# Designing a minibinder against a Roadblock/LAMTOR2 domain

The surface this binder covers has two parts: the exposed edge of a β-sheet, where backbone groups are free to pair with another strand, and a neighbouring helix that mixes hydrophobic and acidic side chains. It belongs to a Roadblock/LAMTOR2 domain-containing protein from Nitrosopumilales. All structures here are computed, and every outcome is a prediction drawn from a modelled interface rather than a measurement.

Target sequence: MSDSNYDKVKHLVEVEDDILAVFTVALGRENHMENLSIAKNAKITENFVDNIFAKLQGNFRNMKEELERDNILGRLKWTINETERIRTLIIYEKDRAVFVLIKSTTSLSDTVDNILGYYYESEDPPKDLFRI

Starting binder, 73 residues: DALDDDRRARFDLLDVLDDFLKFMRSLSSSSDDDDDRNYAPFVFKRRTDDIEIYFIIQKLGNHITIFFFEKKR

Modelled complex:
Amino acid sequence: MSDSNYDKVKHLVEVEDDILAVFTVALGRENHMENLSIAKNAKITENFVDNIFAKLQGNFRNMKEELERDNILGRLKWTINETERIRTLIIYEKDRAVFVLIKSTTSLSDTVDNILGYYYESEDPPKDLFRI
Amino acid sequence: DALDDDRRARFDLLDVLDDFLKFMRSLSSSSDDDDDRNYAPFVFKRRTDDIEIYFIIQKLGNHITIFFFEKKR
């Protein structure tokens, strides 16, 4: 809920040990990282994250719109950019994308399952809360 | 119910992901790294009563990009 100022993005960095950093990018202002969190044990700097982000060469909004044209595939929910040492999971919300930088040292499916499980389970409000 | 089927379909595709990355690595071992860099995307699909899920994997140079789509039926 917006009233609590709770943002699950701040807690994503703690979901898995392999997560190095989490940040968001507003779709429409895609040169600027927001809400950057670096994992305590990651031993990386903000400059390192900046360099990774610069290499992603994103026109993320345009790519999303192009891939969603004519509703052939439906909505783009997330992507993963896999390189030799760094995985970047990009989760698309309506007006922003959430970037999760992950070490490439373990099973990709296990890590993605855990992150997406946390992310999407935290979206639904308790249904019993609205029975008055 | 339908929500459990949707979750199972998503997880089934995620289980394939690791095996497919091993397959992609074996293709690189058996051929030179400097061959054609414009591979056609690999497409995986699952469907339930309520949704279709598309998993598209694209290799461009030394980068692998995975796209996950969900479409209501």

The binder's third strand, from I64 to E70, pairs with the target strand running from R75 to E82. Its first helix lies against the target's L108, S109 and D113. Every swap is made in the binder, and each design is compared with the template, the best design up to that point, which at first is the starting binder.

## L17→K and I64→L

L17→K with I64→L gives a large predicted loss. The binder's L17 rests against the target's L108, whereas lysine turns toward S109 and forms salt bridges with D110 and D113. The new L64 keeps the backbone hydrogen bond to the target's E82. The pose shifts, however, and the binder's L14 leaves the target's W78. The new charge pairs may be a poor trade for hydrophobic packing, though either swap could be responsible.

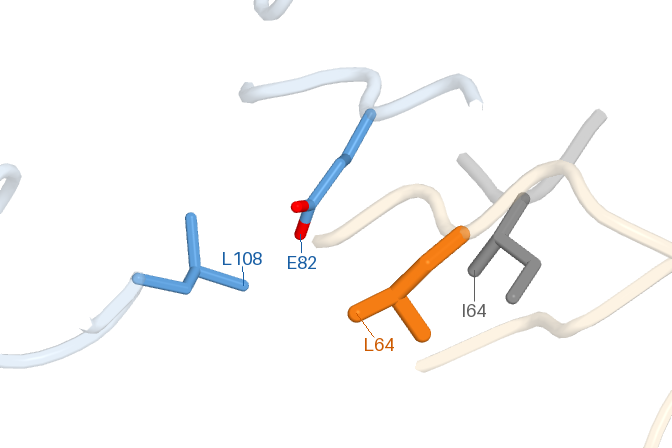
I64→L beside the target's E82 and L108, with the old side chain in gray, the new one in orange and target residues in blue. Each close-up shows one of several predicted models, with close polar atoms joined by dashes; only those that persist from model to model count as bonds in the text.

## D18→Y and K71→Q

With D18→Y and K71→Q, predicted affinity falls sharply, and the model cannot place the binder reliably. In the template, D18 hydrogen-bonds to the target's S107 and S109 and to the backbone of L108 and S109. A small carboxylate suits the exposed amides at the start of a helix, a role tyrosine is unlikely to fill. The design also gives up the lysine that bonds to the backbone of the target's N71 and I72.

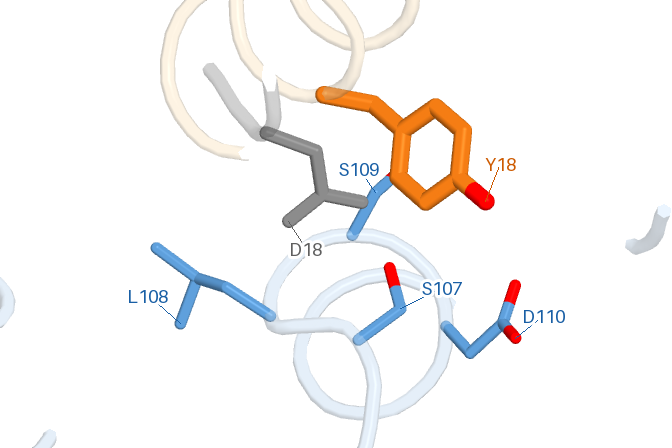
D18→Y with the target's S107, L108, S109 and D110.

## L3→E and F68→Y

L3→E and F68→Y leave predicted affinity about level. The binder's L3 has no steady contact, and glutamate brings a like charge near the target's D124. Tyrosine at 68 keeps phenylalanine's backbone bonds and packing with the target's K77 and W78, so the added hydroxyl seems to fit. The template is unchanged.

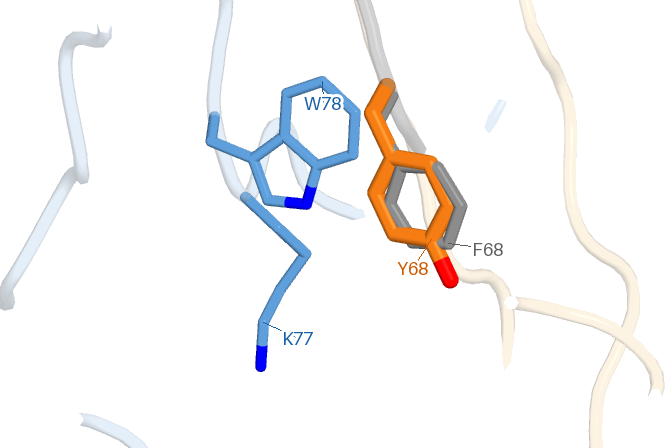
F68→Y beside the target's K77 and W78.

## I64→K and F69→Y

The design carrying I64→K and F69→Y is a far poorer predicted binder, with no trustworthy pose. The template's F69 nestles among the target's L67, L73, R75 and L76, a largely hydrophobic site where a hydroxyl could be costly to bury. Lysine at 64 also puts a charge on the pairing strand, so the cause remains open.

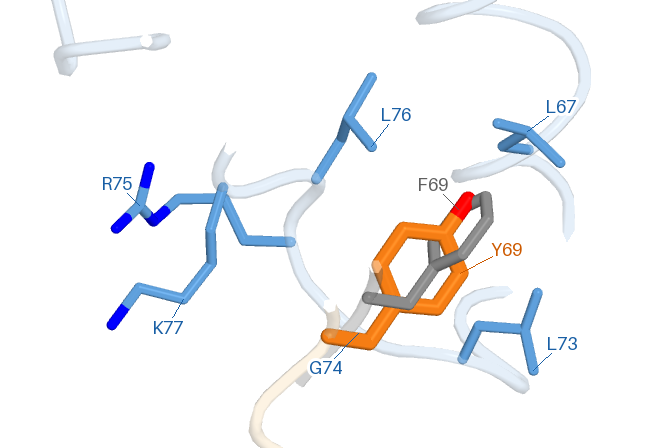
F69→Y among the target's L67, L73, R75 and L76.

## H63→Q and I66→T

H63→Q together with I66→T brings a predicted gain. Glutamine keeps histidine's contact with the target's T83 and adds a hydrogen bond to N81. Threonine preserves the backbone pairing with the target's I80 but gives up isoleucine's packing there; being β-branched, it still suits a strand. On the binder's helix, R7 gains a salt bridge to the target's D113 and R10 reaches W78. The smaller side chain may let the helix settle differently, but neither swap is tested alone. This design becomes the template.

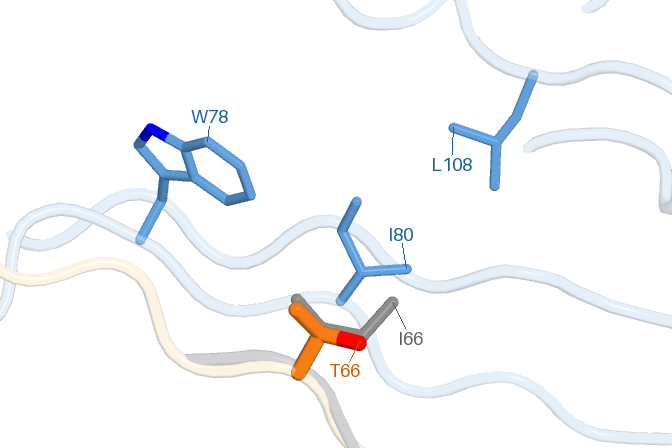
I66→T near the target's W78, I80 and L108.

## R7→K and F69→W

Predicted affinity drops steeply with R7→K and F69→W, and no dependable complex emerges. The template's R7 forms salt bridges with the target's D113 and E121, and lysine at least retains the charge. Tryptophan is the more drastic change, and may be too bulky for the leucine-lined site that holds phenylalanine.

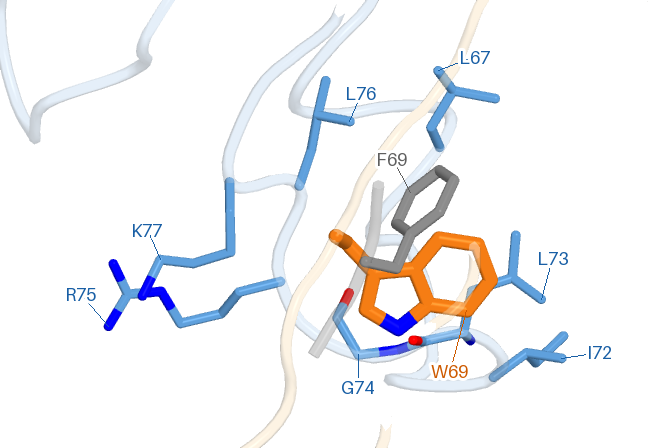
F69→W laid onto the template's pose, among the target's L67, L73, R75 and L76.

## D15→Q and I64→K

Combining D15→Q and I64→K produces a large predicted loss. Glutamine drops the hydrogen bonding that aspartate has with the target's S109. Lysine keeps the backbone bond to the target's E82 and adds a salt bridge to it, yet the pose shifts and the binder's F20 and F23 meet the target's L67 and M63. An attractive local contact can come with a less favorable arrangement overall.

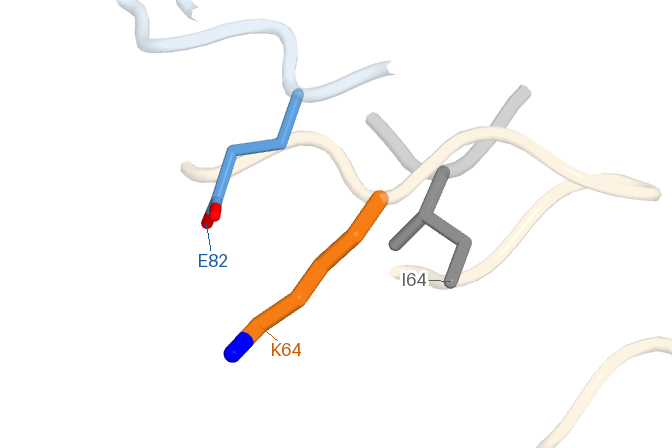
I64→K beside the target's E82.

## R7→N and D15→Q

R7→N with D15→Q makes little difference to predicted affinity, and the template stays. Asparagine loses arginine's salt bridges to the target's D113 and E121, glutamine only grazes S109, and the binder's R10 lets go of W78 and D113. These contacts appear dispensable. Because D15→Q is tolerated here, I64→K becomes the likelier cause of the previous loss.

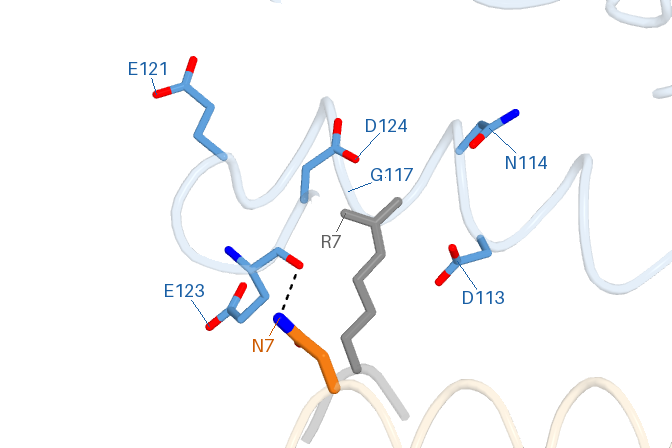
R7→N near the target's D113, N114, G117 and E121.

## L14→V and K71→M

L14→V and K71→M make a much poorer predicted binder, whose placement is uncertain. The template's L14 sits at the centre of the helical contact, touching the target's W78, L108, S109, V112 and D113. Valine is shorter and less comfortable in a helix. Methionine, meanwhile, lacks the amino group that lysine can offer to the backbone of the target's N71. Either change could matter.

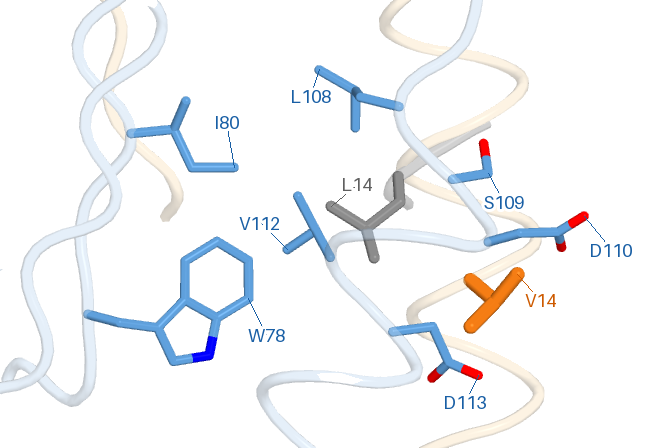
L14→V laid onto the template's pose, with the target's W78, L108, V112 and D113.

## D15→I and Y54→R

A large predicted loss follows D15→I and Y54→R, and the model finds no convincing pose. Isoleucine cannot reproduce aspartate's side-chain bond to the target's S109, though the D15→Q result suggests that bond is optional. The template's Y54 covers the target's L73, and replacing its ring with a flexible, charged arginine plausibly spoils that contact.

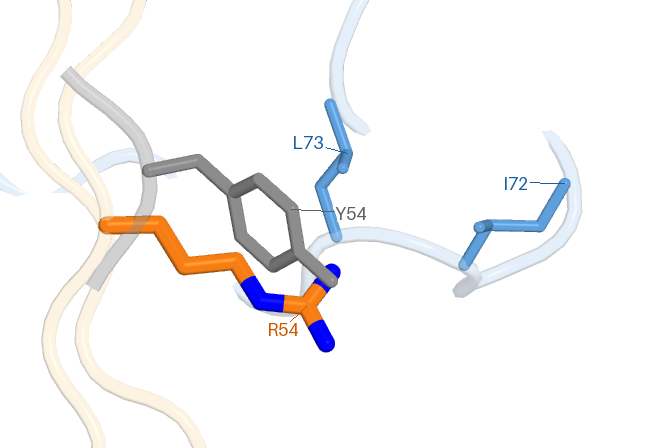
Y54→R beside the target's I72 and L73.

## L17→F and F55→W

When L17→F is paired with F55→W, predicted affinity falls a long way and the binding geometry is unresolved. The template's L17 touches the target's L108, and its F55 touches W78. Both swaps keep hydrophobic character while adding bulk, so crowding is a reasonable guess, although there is no reliable structure to check it against.

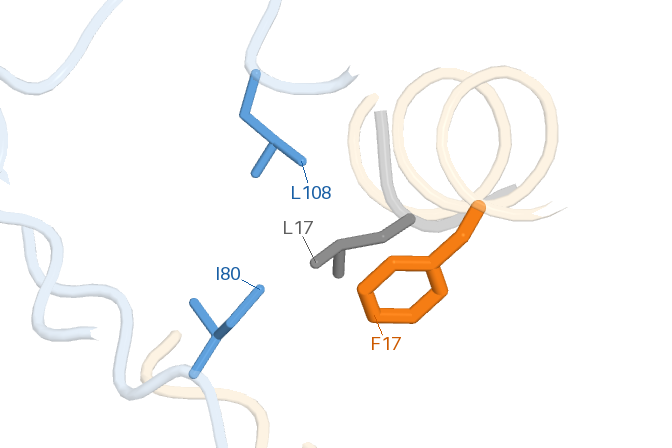
L17→F laid onto the template's pose, near the target's I80 and L108.

## M24→A and F68→Y

The design with M24→A and F68→Y is a better predicted binder. Neither methionine nor alanine at 24 has a steady target contact, and tyrosine keeps the pairing and packing with the target's K77 and W78. The binder's K71 gains contact with the target's N71, but such small differences do not explain the result. F68→Y was neutral alongside L3→E on an earlier template, so its share is unclear. Both swaps enter the template.

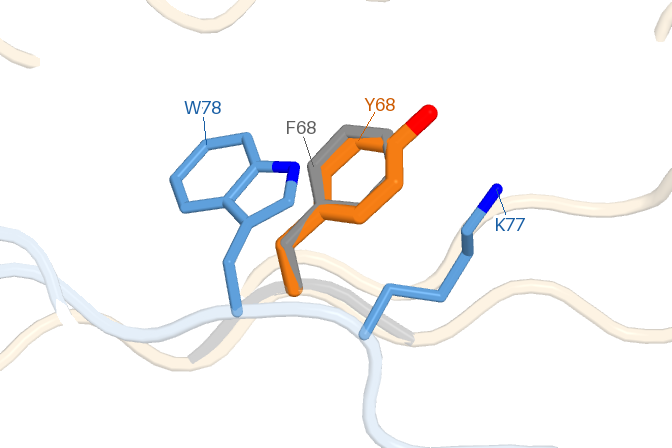
F68→Y against the target's K77 and W78.

## T48→V and Q58→I

T48→V and Q58→I lower predicted affinity greatly. Neither position, one in a binder loop and the other on its second strand, holds a steady target contact before or after. The pose still shifts, bringing the binder's I56 onto the target's L73 and its Y68 onto L129. Replacing two polar residues with hydrophobic ones may alter the binder's own packing; the contacts offer no direct explanation.

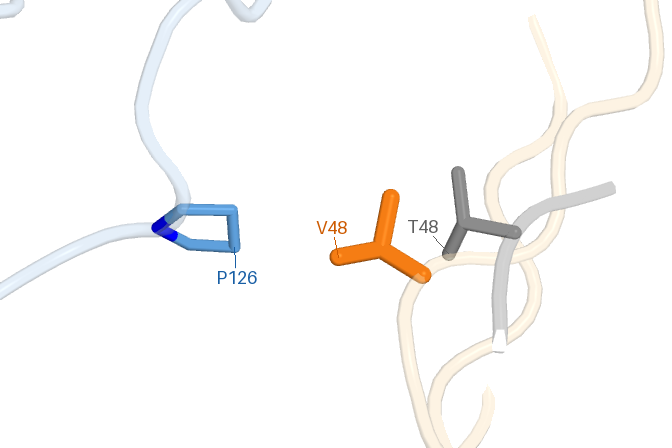
T48→V with the target's P126.

## D15→A and S29→A

Predicted affinity holds roughly steady under D15→A and S29→A, so neither is kept. Alanine at 15 gives up the hydrogen bond to the target's S109 and only brushes it, while position 29 stays clear of the target. This supports the view that the binder can do without aspartate at 15.

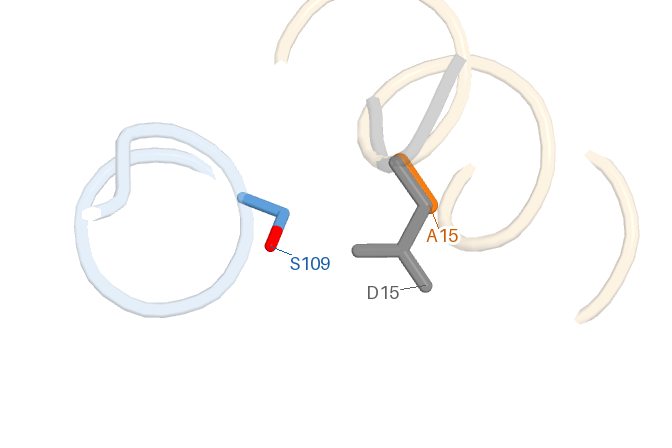
D15→A beside the target's S109.

## K22→A and T66→I

For K22→A with T66→I, the result is a large predicted loss. Position 22 has no steady contact in either form, and the restored isoleucine keeps the backbone bond to the target's I80. The binder's helix changes its contacts: L17 picks up the target's W78 and V112, while R7 loses D113 and R10 loses W78. This partly reverses the changes seen when threonine arrived, hinting that position 66 affects how the helix sits.

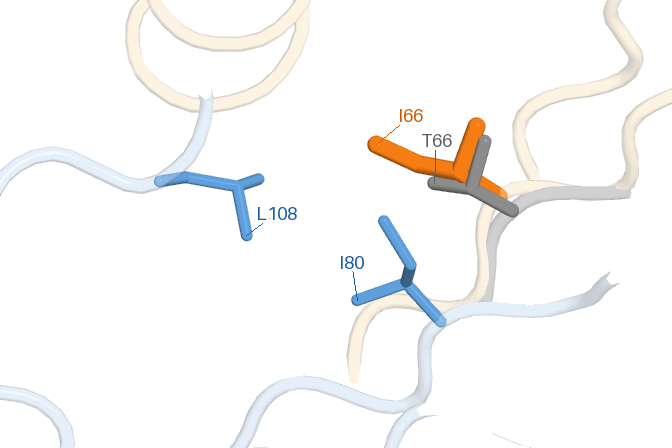
T66→I near the target's I80 and L108.

## F11→R and F55→L

F11→R and F55→L yield a comparable predicted binder, and the template stands. Arginine keeps phenylalanine's contacts with the target's S109 and D113 and adds salt bridges to D110 and D113, as befits an acidic patch. Leucine at 55 hardly reaches the target's W78, and the binder's R7 loses its hold on D113. Gains and losses may cancel, or each may be small.

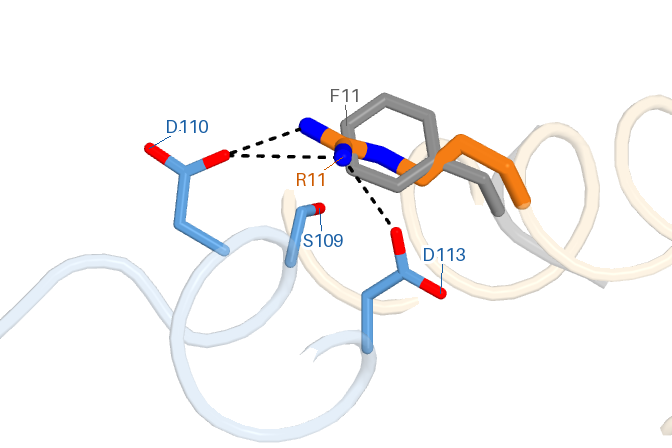
F11→R facing the target's S109, D110 and D113.

## L14→V and T66→I

With L14→V and T66→I, predicted affinity falls heavily. Valine retains the target's S109 and D113 but loses leucine's hydrophobic partners, W78, L108 and V112. Isoleucine still pairs with the target's I80, and the binder's L17 again moves onto W78 and V112. Each swap has now appeared in two large losses, which casts suspicion on both without separating them.

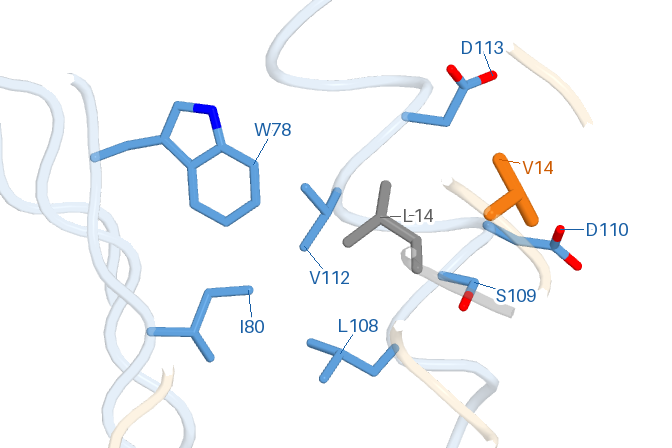
L14→V with the target's W78, L108, S109, V112 and D113.

## D15→A and N62→G

D15→A plus N62→G gives a far poorer predicted binder that the model cannot dock with confidence. Since D15→A was tolerated on this same template, glycine is the stronger suspect. The template's N62 only skims the target's E82, but it lies in the loop leading into the pairing strand, where extra flexibility might unsettle the strand.

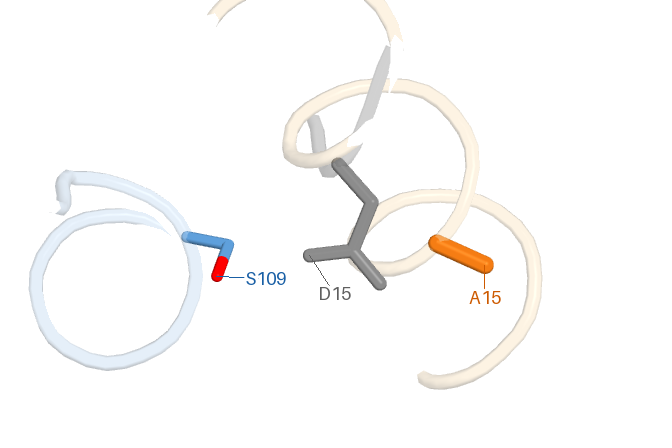
D15→A laid onto the template's pose, beside the target's S109.

## L17→H and Q63→M

L17→H and Q63→M bring a predicted loss, plain but not large. Histidine keeps leucine's contact with the target's L108, adds I80 and hydrogen-bonds to E82. Methionine makes only glancing contact around the target's N81, where glutamine sat against it. A polar ring beside hydrophobic residues and a nonpolar chain beside polar ones could each carry a cost.

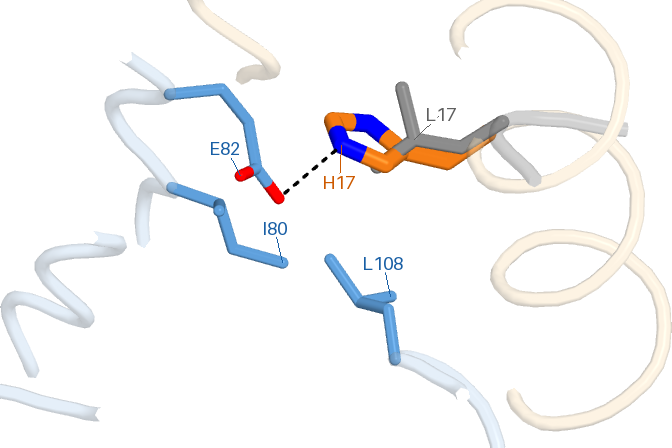
L17→H among the target's I80, E82 and L108.

## What this target wants from a binder

The best design overall carries M24→A, H63→Q, I66→T and F68→Y. It is a far better predicted binder than the start, and its interface is modelled with confidence.

Final sequence: DALDDDRRARFDLLDVLDDFLKFARSLSSSSDDDDDRNYAPFVFKRRTDDIEIYFIIQKLGNQITTFYFEKKR

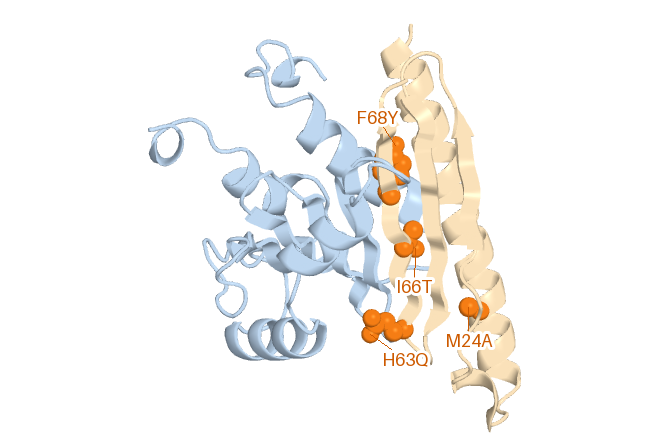
The whole final complex, with the target in pale blue, the binder in pale orange and side chains that differ from the start as orange spheres.

The predictions favor a binder strand that pairs through positions 64, 66, 68 and 70 with the target's exposed edge. Along it, they favor glutamine at 63 beside the target's N81, isoleucine at 64, threonine at 66, and an aromatic ring at 68 over the target's K77 and W78. Phenylalanines at 67 and 69 and tyrosine at 54 cover the patch formed by the target's L67, L73 and L76, while lysine at 71 bonds to the adjacent loop.

On the binder's helix, the predictions favor leucines at 14 and 17 against the hydrophobic surface around the target's L108, and aspartate at 18 to cap the target's helix. Positions 7, 11 and 15 appear more forgiving, and extra salt bridges bring no reliable predicted gain.

Because swaps come in pairs, the things to avoid are inferences: larger rings at binder position 69, a shorter side chain at 14, polar or bulky replacements at 17, lysine at 64, isoleucine at 66 and glycine at 62. Even positions away from the interface deserve care, since changing them can shift the modelled pose.